Researcher: The target is a DUF1918 domain-containing protein from a Microthrixaceae bacterium: MASESAPSTFKAHQKVVAAVDLPDVPAGTRGKVMMRTGFSWIRYRVRFDNGVEVPWLDDRHLVAVGEYEAPAEEAGEPTGAGA

The starting nanobody, numbered sequentially along its chain, is: EVKLVESGGGLVQPGGSLRLSCAASGSTVRDYPVGWYRQTPGKQRDLVADIDPDGKTDYGDSVKGRFTISRDNTKNTVYLQMNSLKPEDTAVYYCYGIFEGFKEYWGQGTQVTVSS

The two are predicted to dock like this:
């Protein structure tokens, strides 16, 4: 199910989703790329819809809005609260 | 509480070498990305190089092959080895890191001047 698109580079102002829990940002929270930095390894500053801004994120922490898979749909027991 | 202190700057002739050090206190460089920016008067700060906890590095095109970033976790210090220095490398070099809670920290800067 994982996408195999080669470079997962996001554009400035592109809408993204937290792919994992970040400080004060649950996985699944939407946000917008504010800034990019780096050369061969691109890092992003993202402002999330809950008002939290997090620098230094990369494609381990972010996915495109249409590519996010919420973990709650796997459930037997409810183990992840947010998403 | 996190502090980044740069050292190793100075005056050097073209073709020379310098090693900058960024000593961290209040946290560990083992777990967080740290790197170097530089700024000349009237220009924006430019990323020079950085290194993350996994050892992944990134370098600006104008410094690739001449500068090397490295980390010594036992000394809690990040280094920038600068070889084959040119007058256009003259700048204030700032240590920069992202620490616990994705919080940004900057050092005070150290001057590097490349002139004959």
């Amino acid at each position: 199910m994982a996408s195999e698109s080669a470079p997962s580079t996001f554009k400035a102002h592109q809408k993204v989703v937290a792919a994992v829990d970040l400080p004060d940002v649950p996985a699944g929270t939407r946000g917008k790329v504010m800034m990019r930095t780096g050369f061969s390894w691109i890092r992003y500053r993202v402002r999330f819809d809950n008002g939290v801004e997090v620098p230094w994120l990369d494609d381990r922490h972010l996915v495109a809005v249409g590519e996010y898979e919420a973990p709650a749909e796997e459930a037997g027991e409810p183990t992840g609260a947010g998403a | 509480e996190v502090k980044l202190v740069e050292s190793g700057g100075g005056l050097v002739q073209p073709g020379g070498s310098l090693r900058l050090s960024c000593a961290a206190s209040g946290s560990t460089v083992r777990d967080y990305p740290v790197g170097w920016y530089r700024q000349t008067p009237g220009k924006q700060r430019d990323l020079v190089a950085d290194i993350d906890p996994d050892g992944k590095t990134d370098y600006g095109d104008s410094v690739k092959g001449r500068f090397t970033i490295s980390r010594d976790n036992t000394k809690n210090t990040v280094y920038l080895q600068m070889n084959s220095l040119k007058p256009e490398d003259t700048a204030v070099y700032y240590c920069y890191g992202i620490f616990e809670g994705f919080k940004e920290y900057w050092g005070q800067g150290t001057q590097v001047t490349v002139s004959s």

Modeller: All structures and effects on binding here are computed, not measured.

Researcher: What happens with tyrosine in place of the binder's Lys56 in CDR2 and leucine in place of Phe102 in CDR3?

Modeller: The pair scores below the starting design, which stays the running best. Lys56 rests against target Trp41, and Phe102 covers target Leu22, Pro23, Val54, Pro55 and Leu57. Leucine may fill that hydrophobic patch less well, but the variant has no reliable pose, and either replacement could be responsible.

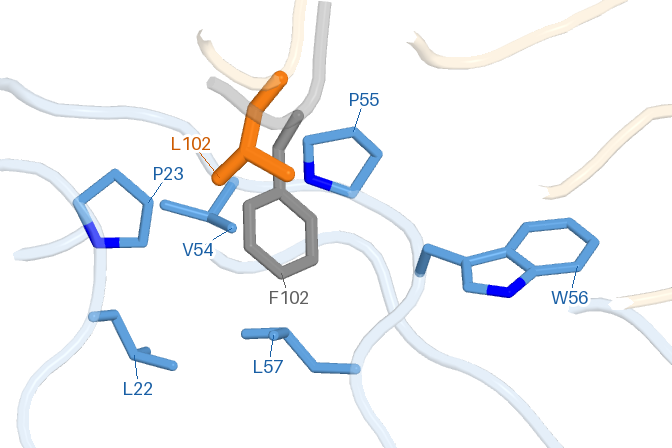
Leucine in place of Phe102 near target Leu22, Pro23, Val54 and Leu57, with the old side chain gray, the new one orange and the target's residues blue. Dashes in these pictures mark polar contacts in a single prediction; the discussion ignores those that don't recur across predictions.

Researcher: And leucine in place of Asp52, in CDR2?

Modeller: The modelled interaction is essentially unchanged, so Asp52 stays. Leucine keeps the contact with target Trp41 and adds Trp56, while Phe102 reaches target His61. Possibly offsetting that, binder Tyr37 loses its hydrogen bond to target Thr37, and Lys56 leaves Trp41.

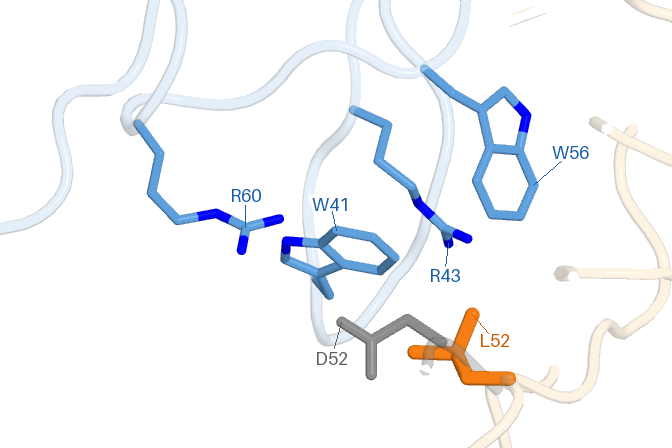
Leucine in place of Asp52, near target Trp41 and Trp56.

Researcher: What about asparagine in place of the binder's Asp58 in CDR2, with glycine in place of Tyr96 in CDR3?

Modeller: This underperforms the running best in silico and is dropped. Asp58 hydrogen-bonds to the target backbone from Phe39 to Trp41 and forms a salt bridge with Arg43, while Tyr96 lies against target Trp56. Losing either the charge or the ring could matter, and no dependable pose emerges.

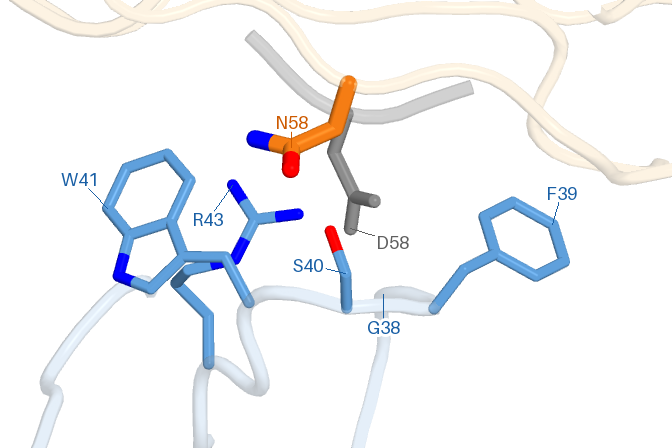
Asparagine in place of Asp58, near target Phe39, Ser40, Trp41 and Arg43.

Researcher: The next step puts arginine in place of Tyr32 in CDR1, tyrosine in place of Pro53 and glycine in place of Asp54 in CDR2, and leucine in place of Gly101 in CDR3. How does it fare?

Modeller: It scores above the running best and takes over. The pose shifts, and Tyr53, where proline made no lasting contact, meets the target's Trp41, Asp58, Arg60 and His61 and hydrogen-bonds to its Trp56 backbone. Leu101 settles against target Pro23, which glycine only grazed. Gly54 brushes Arg60, and position 32 stays uninvolved. The added packing plausibly helps, though no single replacement can take the credit.

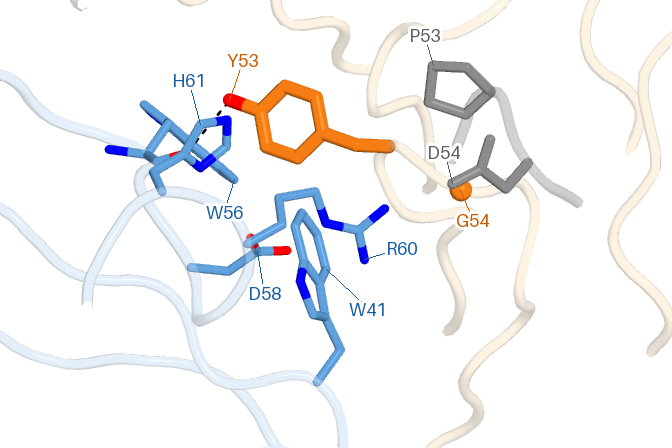
Tyrosine in place of Pro53 and glycine in place of Asp54, near target Trp41, Trp56, Arg60 and His61.

Researcher: What does methionine in place of Ile98 do in CDR3?

Modeller: It is predicted to destabilize the complex greatly, so Ile98 stays. Isoleucine sits against target Trp56, whereas the methionine variant cannot be placed with confidence. A compact, branched side chain may suit that ring better than a long, flexible one.

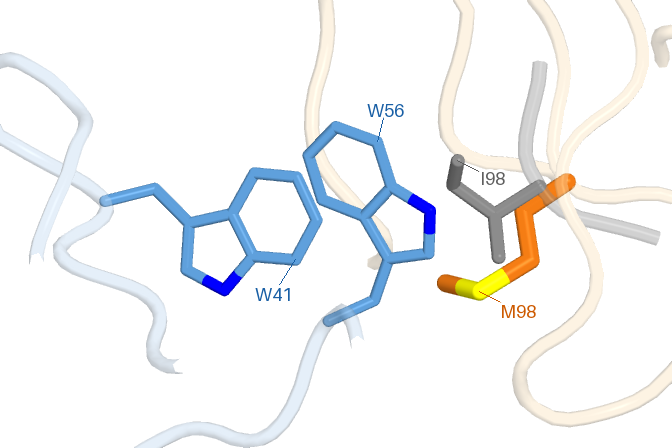
Methionine in place of Ile98, near target Trp41 and Trp56.

Researcher: How about proline in place of Asp50 in CDR2 and tryptophan in place of Tyr96?

Modeller: The modelled interaction gets much stronger, making this the running best. Asp50 touched target Trp41 and paired with Arg43. In a newly shifted pose, Pro50 contacts both Trp41 and Trp56, and binder Asp52 switches its salt bridge from Arg60 to Arg43. Trp96 offers target Trp56 a broader ring than tyrosine did. The pair may work by giving the tryptophans more nonpolar surface while Arg43 keeps an acidic partner.

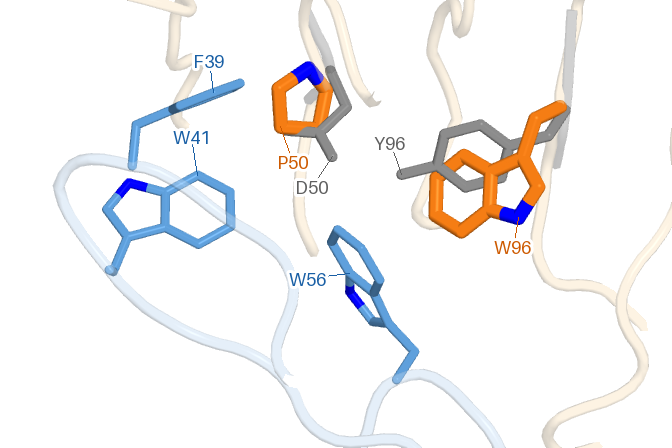
Proline in place of Asp50 and tryptophan in place of Tyr96, near target Phe39, Trp41 and Trp56.

Researcher: And isoleucine in place of Asp52, with leucine in place of Glu104 in CDR3?

Modeller: That scores far below the running best and is discarded. Asp52 pairs with target Arg43 and hydrogen-bonds to Trp56, and Glu104 pairs with target Arg45. No reliable pose remains, perhaps because hydrocarbon side chains can do none of this.

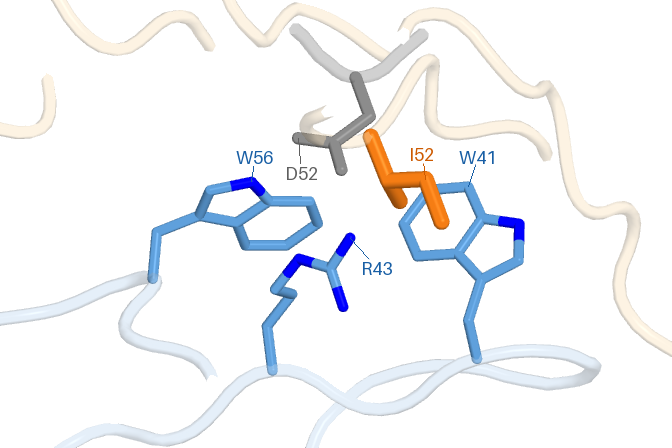
Isoleucine in place of Asp52, near target Trp41, Arg43 and Trp56.

Researcher: What about aspartate in place of Pro50, isoleucine in place of Lys56, glycine in place of Leu101 and tyrosine in place of Phe102?

Modeller: This is expected to be a much weaker binder, and none of it is kept. It gives up proline's packing on the target tryptophans and leucine's light touch on Pro23, and adds a hydroxyl at the hydrophobic patch. Removing Lys56's positive charge near target Arg43 might seem useful, but the pose is uncertain and the effects cannot be separated.

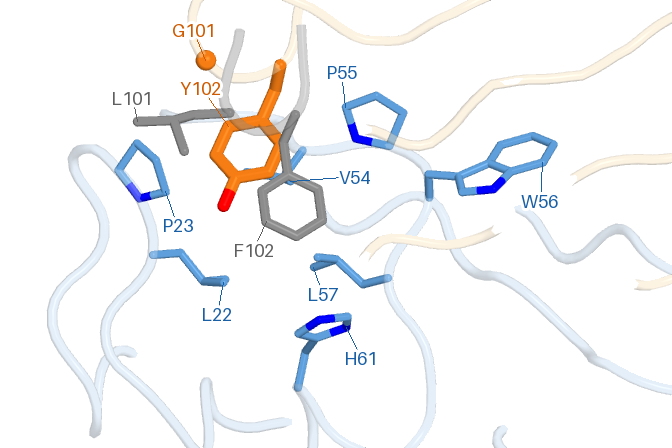
Tyrosine in place of Phe102 and glycine in place of Leu101, near target Leu22, Pro23, Val54 and Leu57.

Researcher: What comes of proline in place of Glu100, in CDR3?

Modeller: It outperforms the running best in silico and is carried forward. Neither residue touches the target consistently, so contacts do not explain the gain. Proline might stiffen the loop that presents Ile98 and Phe102.

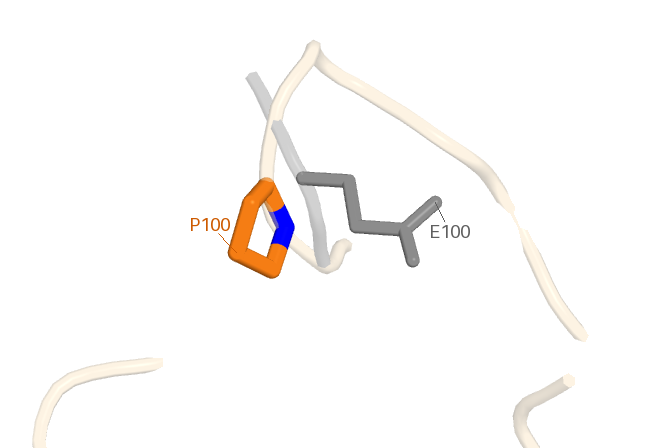
Proline in place of Glu100, with no target residue close enough to be drawn.

Researcher: And isoleucine in place of Asp52, with phenylalanine in place of Ile98?

Modeller: The modelled interaction gets far weaker, so both are dropped. Asp52's polar bonds to target Arg43 and Trp56 become impossible, and a bulky ring arrives where Ile98 fits against Pro55 and Trp56. Without a trustworthy pose, either could be the cause.

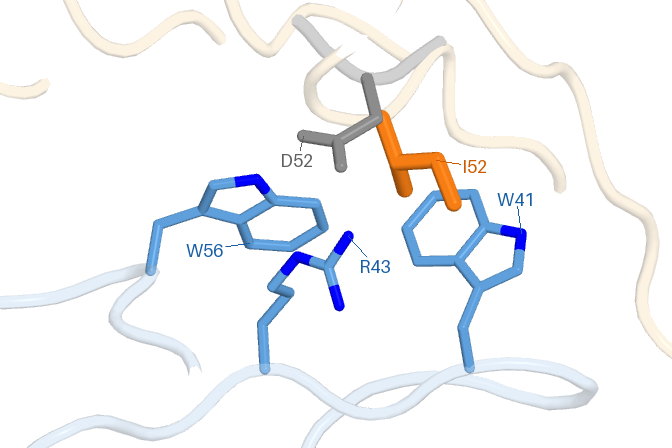
Isoleucine in place of Asp52, beside target Trp41, Arg43 and Trp56.

Researcher: What does phenylalanine in place of Ile98 do alone?

Modeller: It too scores far below the running best, and Ile98 stays. The ring still contacts target Pro55 and Trp56, but binder Leu101 loses Pro23 and Phe102 loses His61. Together with the methionine result, this suggests the site needs isoleucine's shape as well as its hydrophobicity.

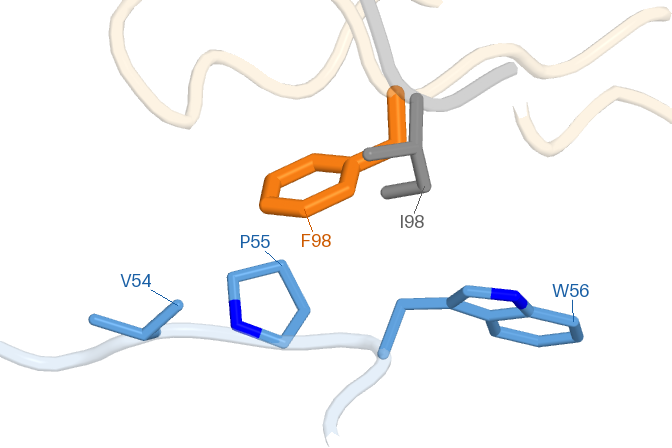
Phenylalanine in place of Ile98, near target Val54, Pro55 and Trp56.

Researcher: How about isoleucine in place of Leu101 and tyrosine in place of Phe102?

Modeller: The pair is predicted to destabilize the complex considerably and is not kept. Ile101 still touches target Pro23. Tyr102 keeps most of the hydrophobic patch and hydrogen-bonds to His61, but loses Pro55. The hydroxyl may displace the ring, or isoleucine may alter the loop, though such modest contact changes hardly explain the size of the drop.

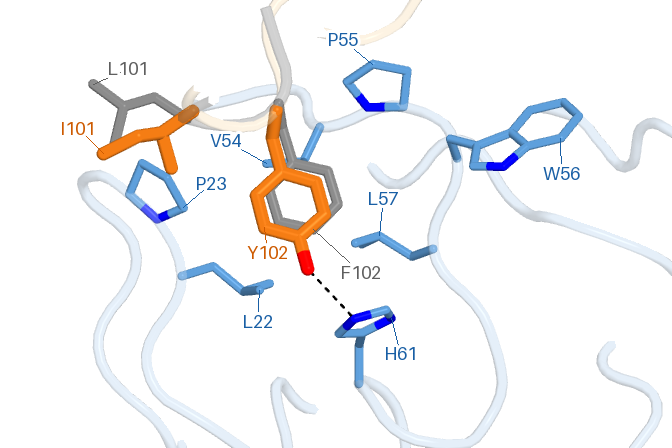
Isoleucine in place of Leu101 and tyrosine in place of Phe102, near target Pro23, Pro55 and His61.

Researcher: And tryptophan in place of Asp52, with lysine in place of the binder's Asp58?

Modeller: That underperforms badly in silico, leaving the running best as it is. Asp52 pairs with target Arg43, and Asp58 hydrogen-bonds to Ser40 and its backbone. No credible pose is found, possibly because bulk and positive charge are unwelcome where two small acids sat.

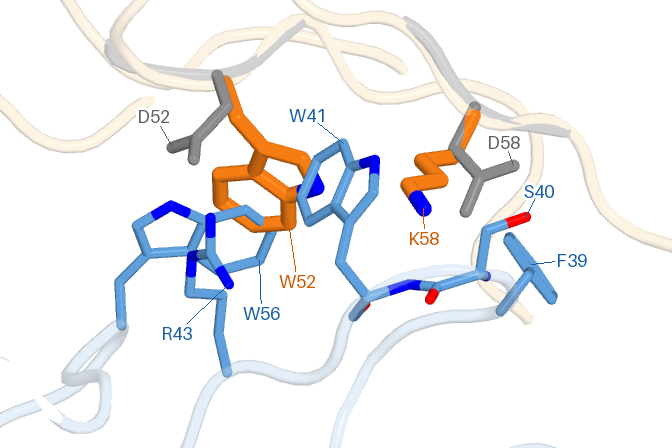
Tryptophan in place of Asp52 and lysine in place of Asp58, near target Ser40, Trp41 and Arg43.

Researcher: What about asparagine in place of Asp52 and tyrosine in place of Trp96?

Modeller: This step scores below the running best and is set aside. Asn52 keeps the contact with target Trp41 and the hydrogen bond to Trp56, but loses the Arg43 salt bridge. Tyr96 still meets Trp56, while Pro50 slips from it toward Phe39. The lost charge and the smaller ring may both contribute.

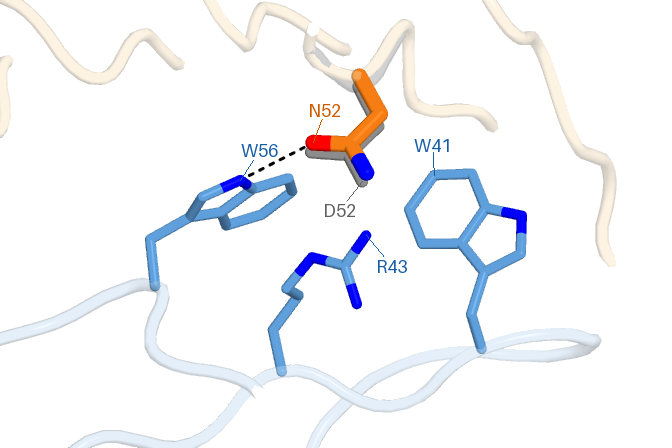
Asparagine in place of Asp52, near target Trp41, Arg43 and Trp56.

Researcher: What does leucine in place of the binder's Asp58 do alone?

Modeller: The modelled interaction gets much weaker, so aspartate stays. It nestles against the target's Phe39, Ser40 and Trp41, and leucine yields no reliable pose. The sizes are similar, which points to the lost hydrogen bonds with Ser40.

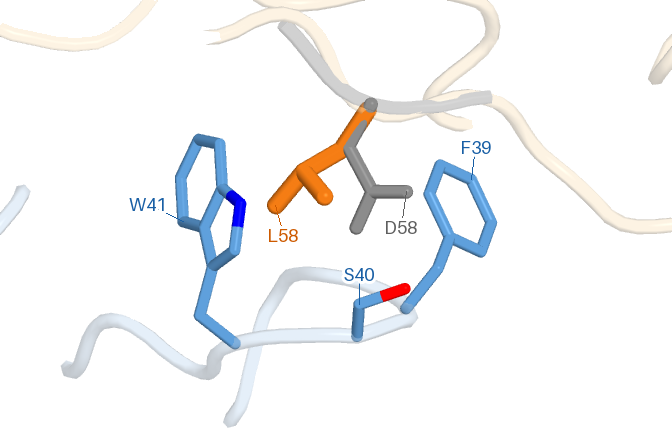
Leucine in place of Asp58, near target Phe39, Ser40 and Trp41.

Researcher: And that same replacement with valine in place of Pro50?

Modeller: Again the design scores far below the running best and is dropped. Its pose is uncertain, so whether valine can cover target Trp41 and Trp56 as proline does is unknown. Leu58 alone already causes a large predicted loss.

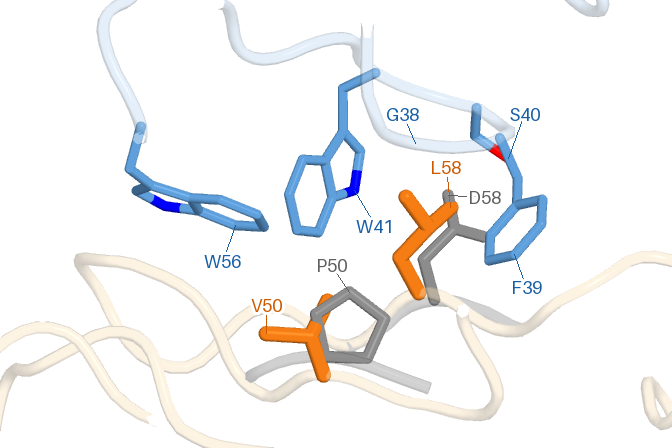
Leucine in place of Asp58 and valine in place of Pro50, near target Phe39, Ser40, Trp41 and Trp56.

Researcher: How about tryptophan in place of the binder's Asp58?

Modeller: It is expected to be a far weaker binder and is not kept. Target Phe39 and Trp41 might seem to invite another ring, but no dependable pose appears. Tryptophan is much bulkier and probably cannot mimic the carboxylate's bonds to Ser40.

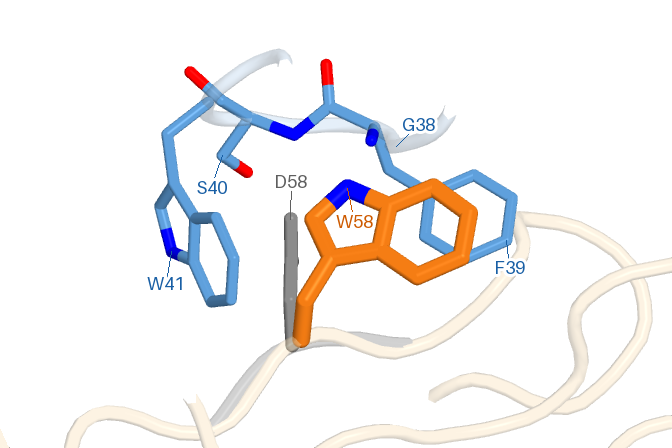
Tryptophan in place of Asp58, near target Gly38, Phe39, Ser40 and Trp41.

Researcher: And phenylalanine in place of that Asp58?

Modeller: This also underperforms by a wide margin in silico, so Asp58 remains. Again the binder cannot be placed reliably. Despite its aromatic residues, this stretch of the target appears to need a small hydrogen-bond acceptor.

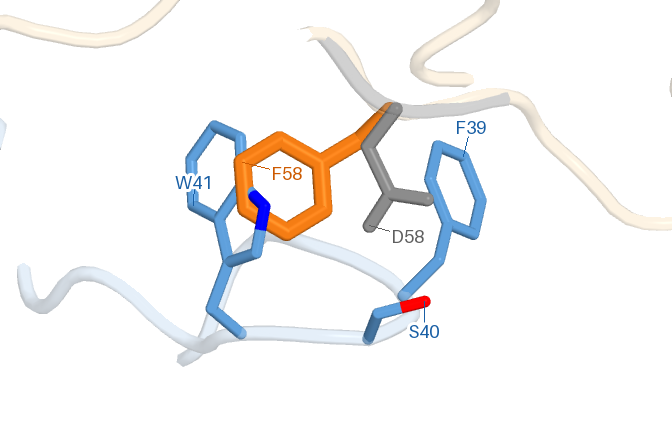
Phenylalanine in place of Asp58, near target Phe39, Ser40 and Trp41.

Researcher: Which design is best overall?

Modeller: The one carrying Arg32, Pro50, Tyr53, Gly54, Trp96, Pro100 and Leu101. It scores far above the start and has a confidently predicted interface: EVKLVESGGGLVQPGGSLRLSCAASGSTVRDRPVGWYRQTPGKQRDLVAPIDYGGKTDYGDSVKGRFTISRDNTKNTVYLQMNSLKPEDTAVYYCWGIFPLFKEYWGQGTQVTVSS

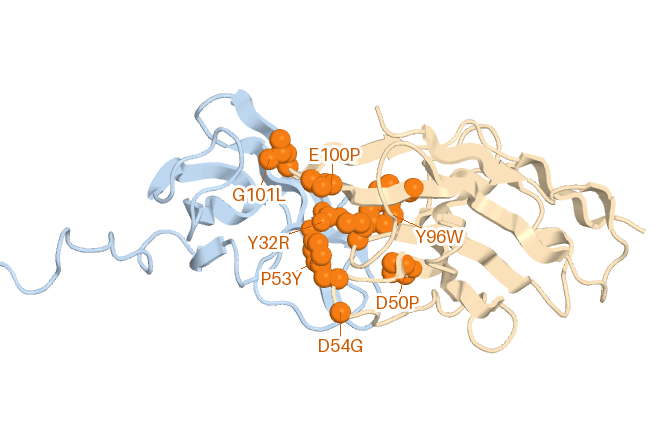
The whole final complex, with the target pale blue, the binder pale orange and the side chains that differ from the start as orange spheres.

Researcher: What does this target want from a binder?

Modeller: The predictions favor nonpolar cover for the target's Trp41 and Trp56, with Pro50 touching both and Pro33, Trp96 and Ile98 gathered around Trp56. Framework Leu47 covers target Thr37 and Phe39, while Phe102, flanked by Leu101, fills the patch around Leu22, Pro23, Val54 and Leu57. Proline is favored at 100 despite making no steady contact.

They also favor acids at the polar sites: binder Asp58 for the target's Ser40 and its backbone, Asp52 for Arg43 and Glu104 for Arg45, although the last two are never changed alone in the final pose.

The clearest things to avoid are hydrophobic or aromatic side chains at binder position 58, and methionine or phenylalanine at 98. Replacing Phe102 also looks unfavorable, though that evidence comes only from combined replacements.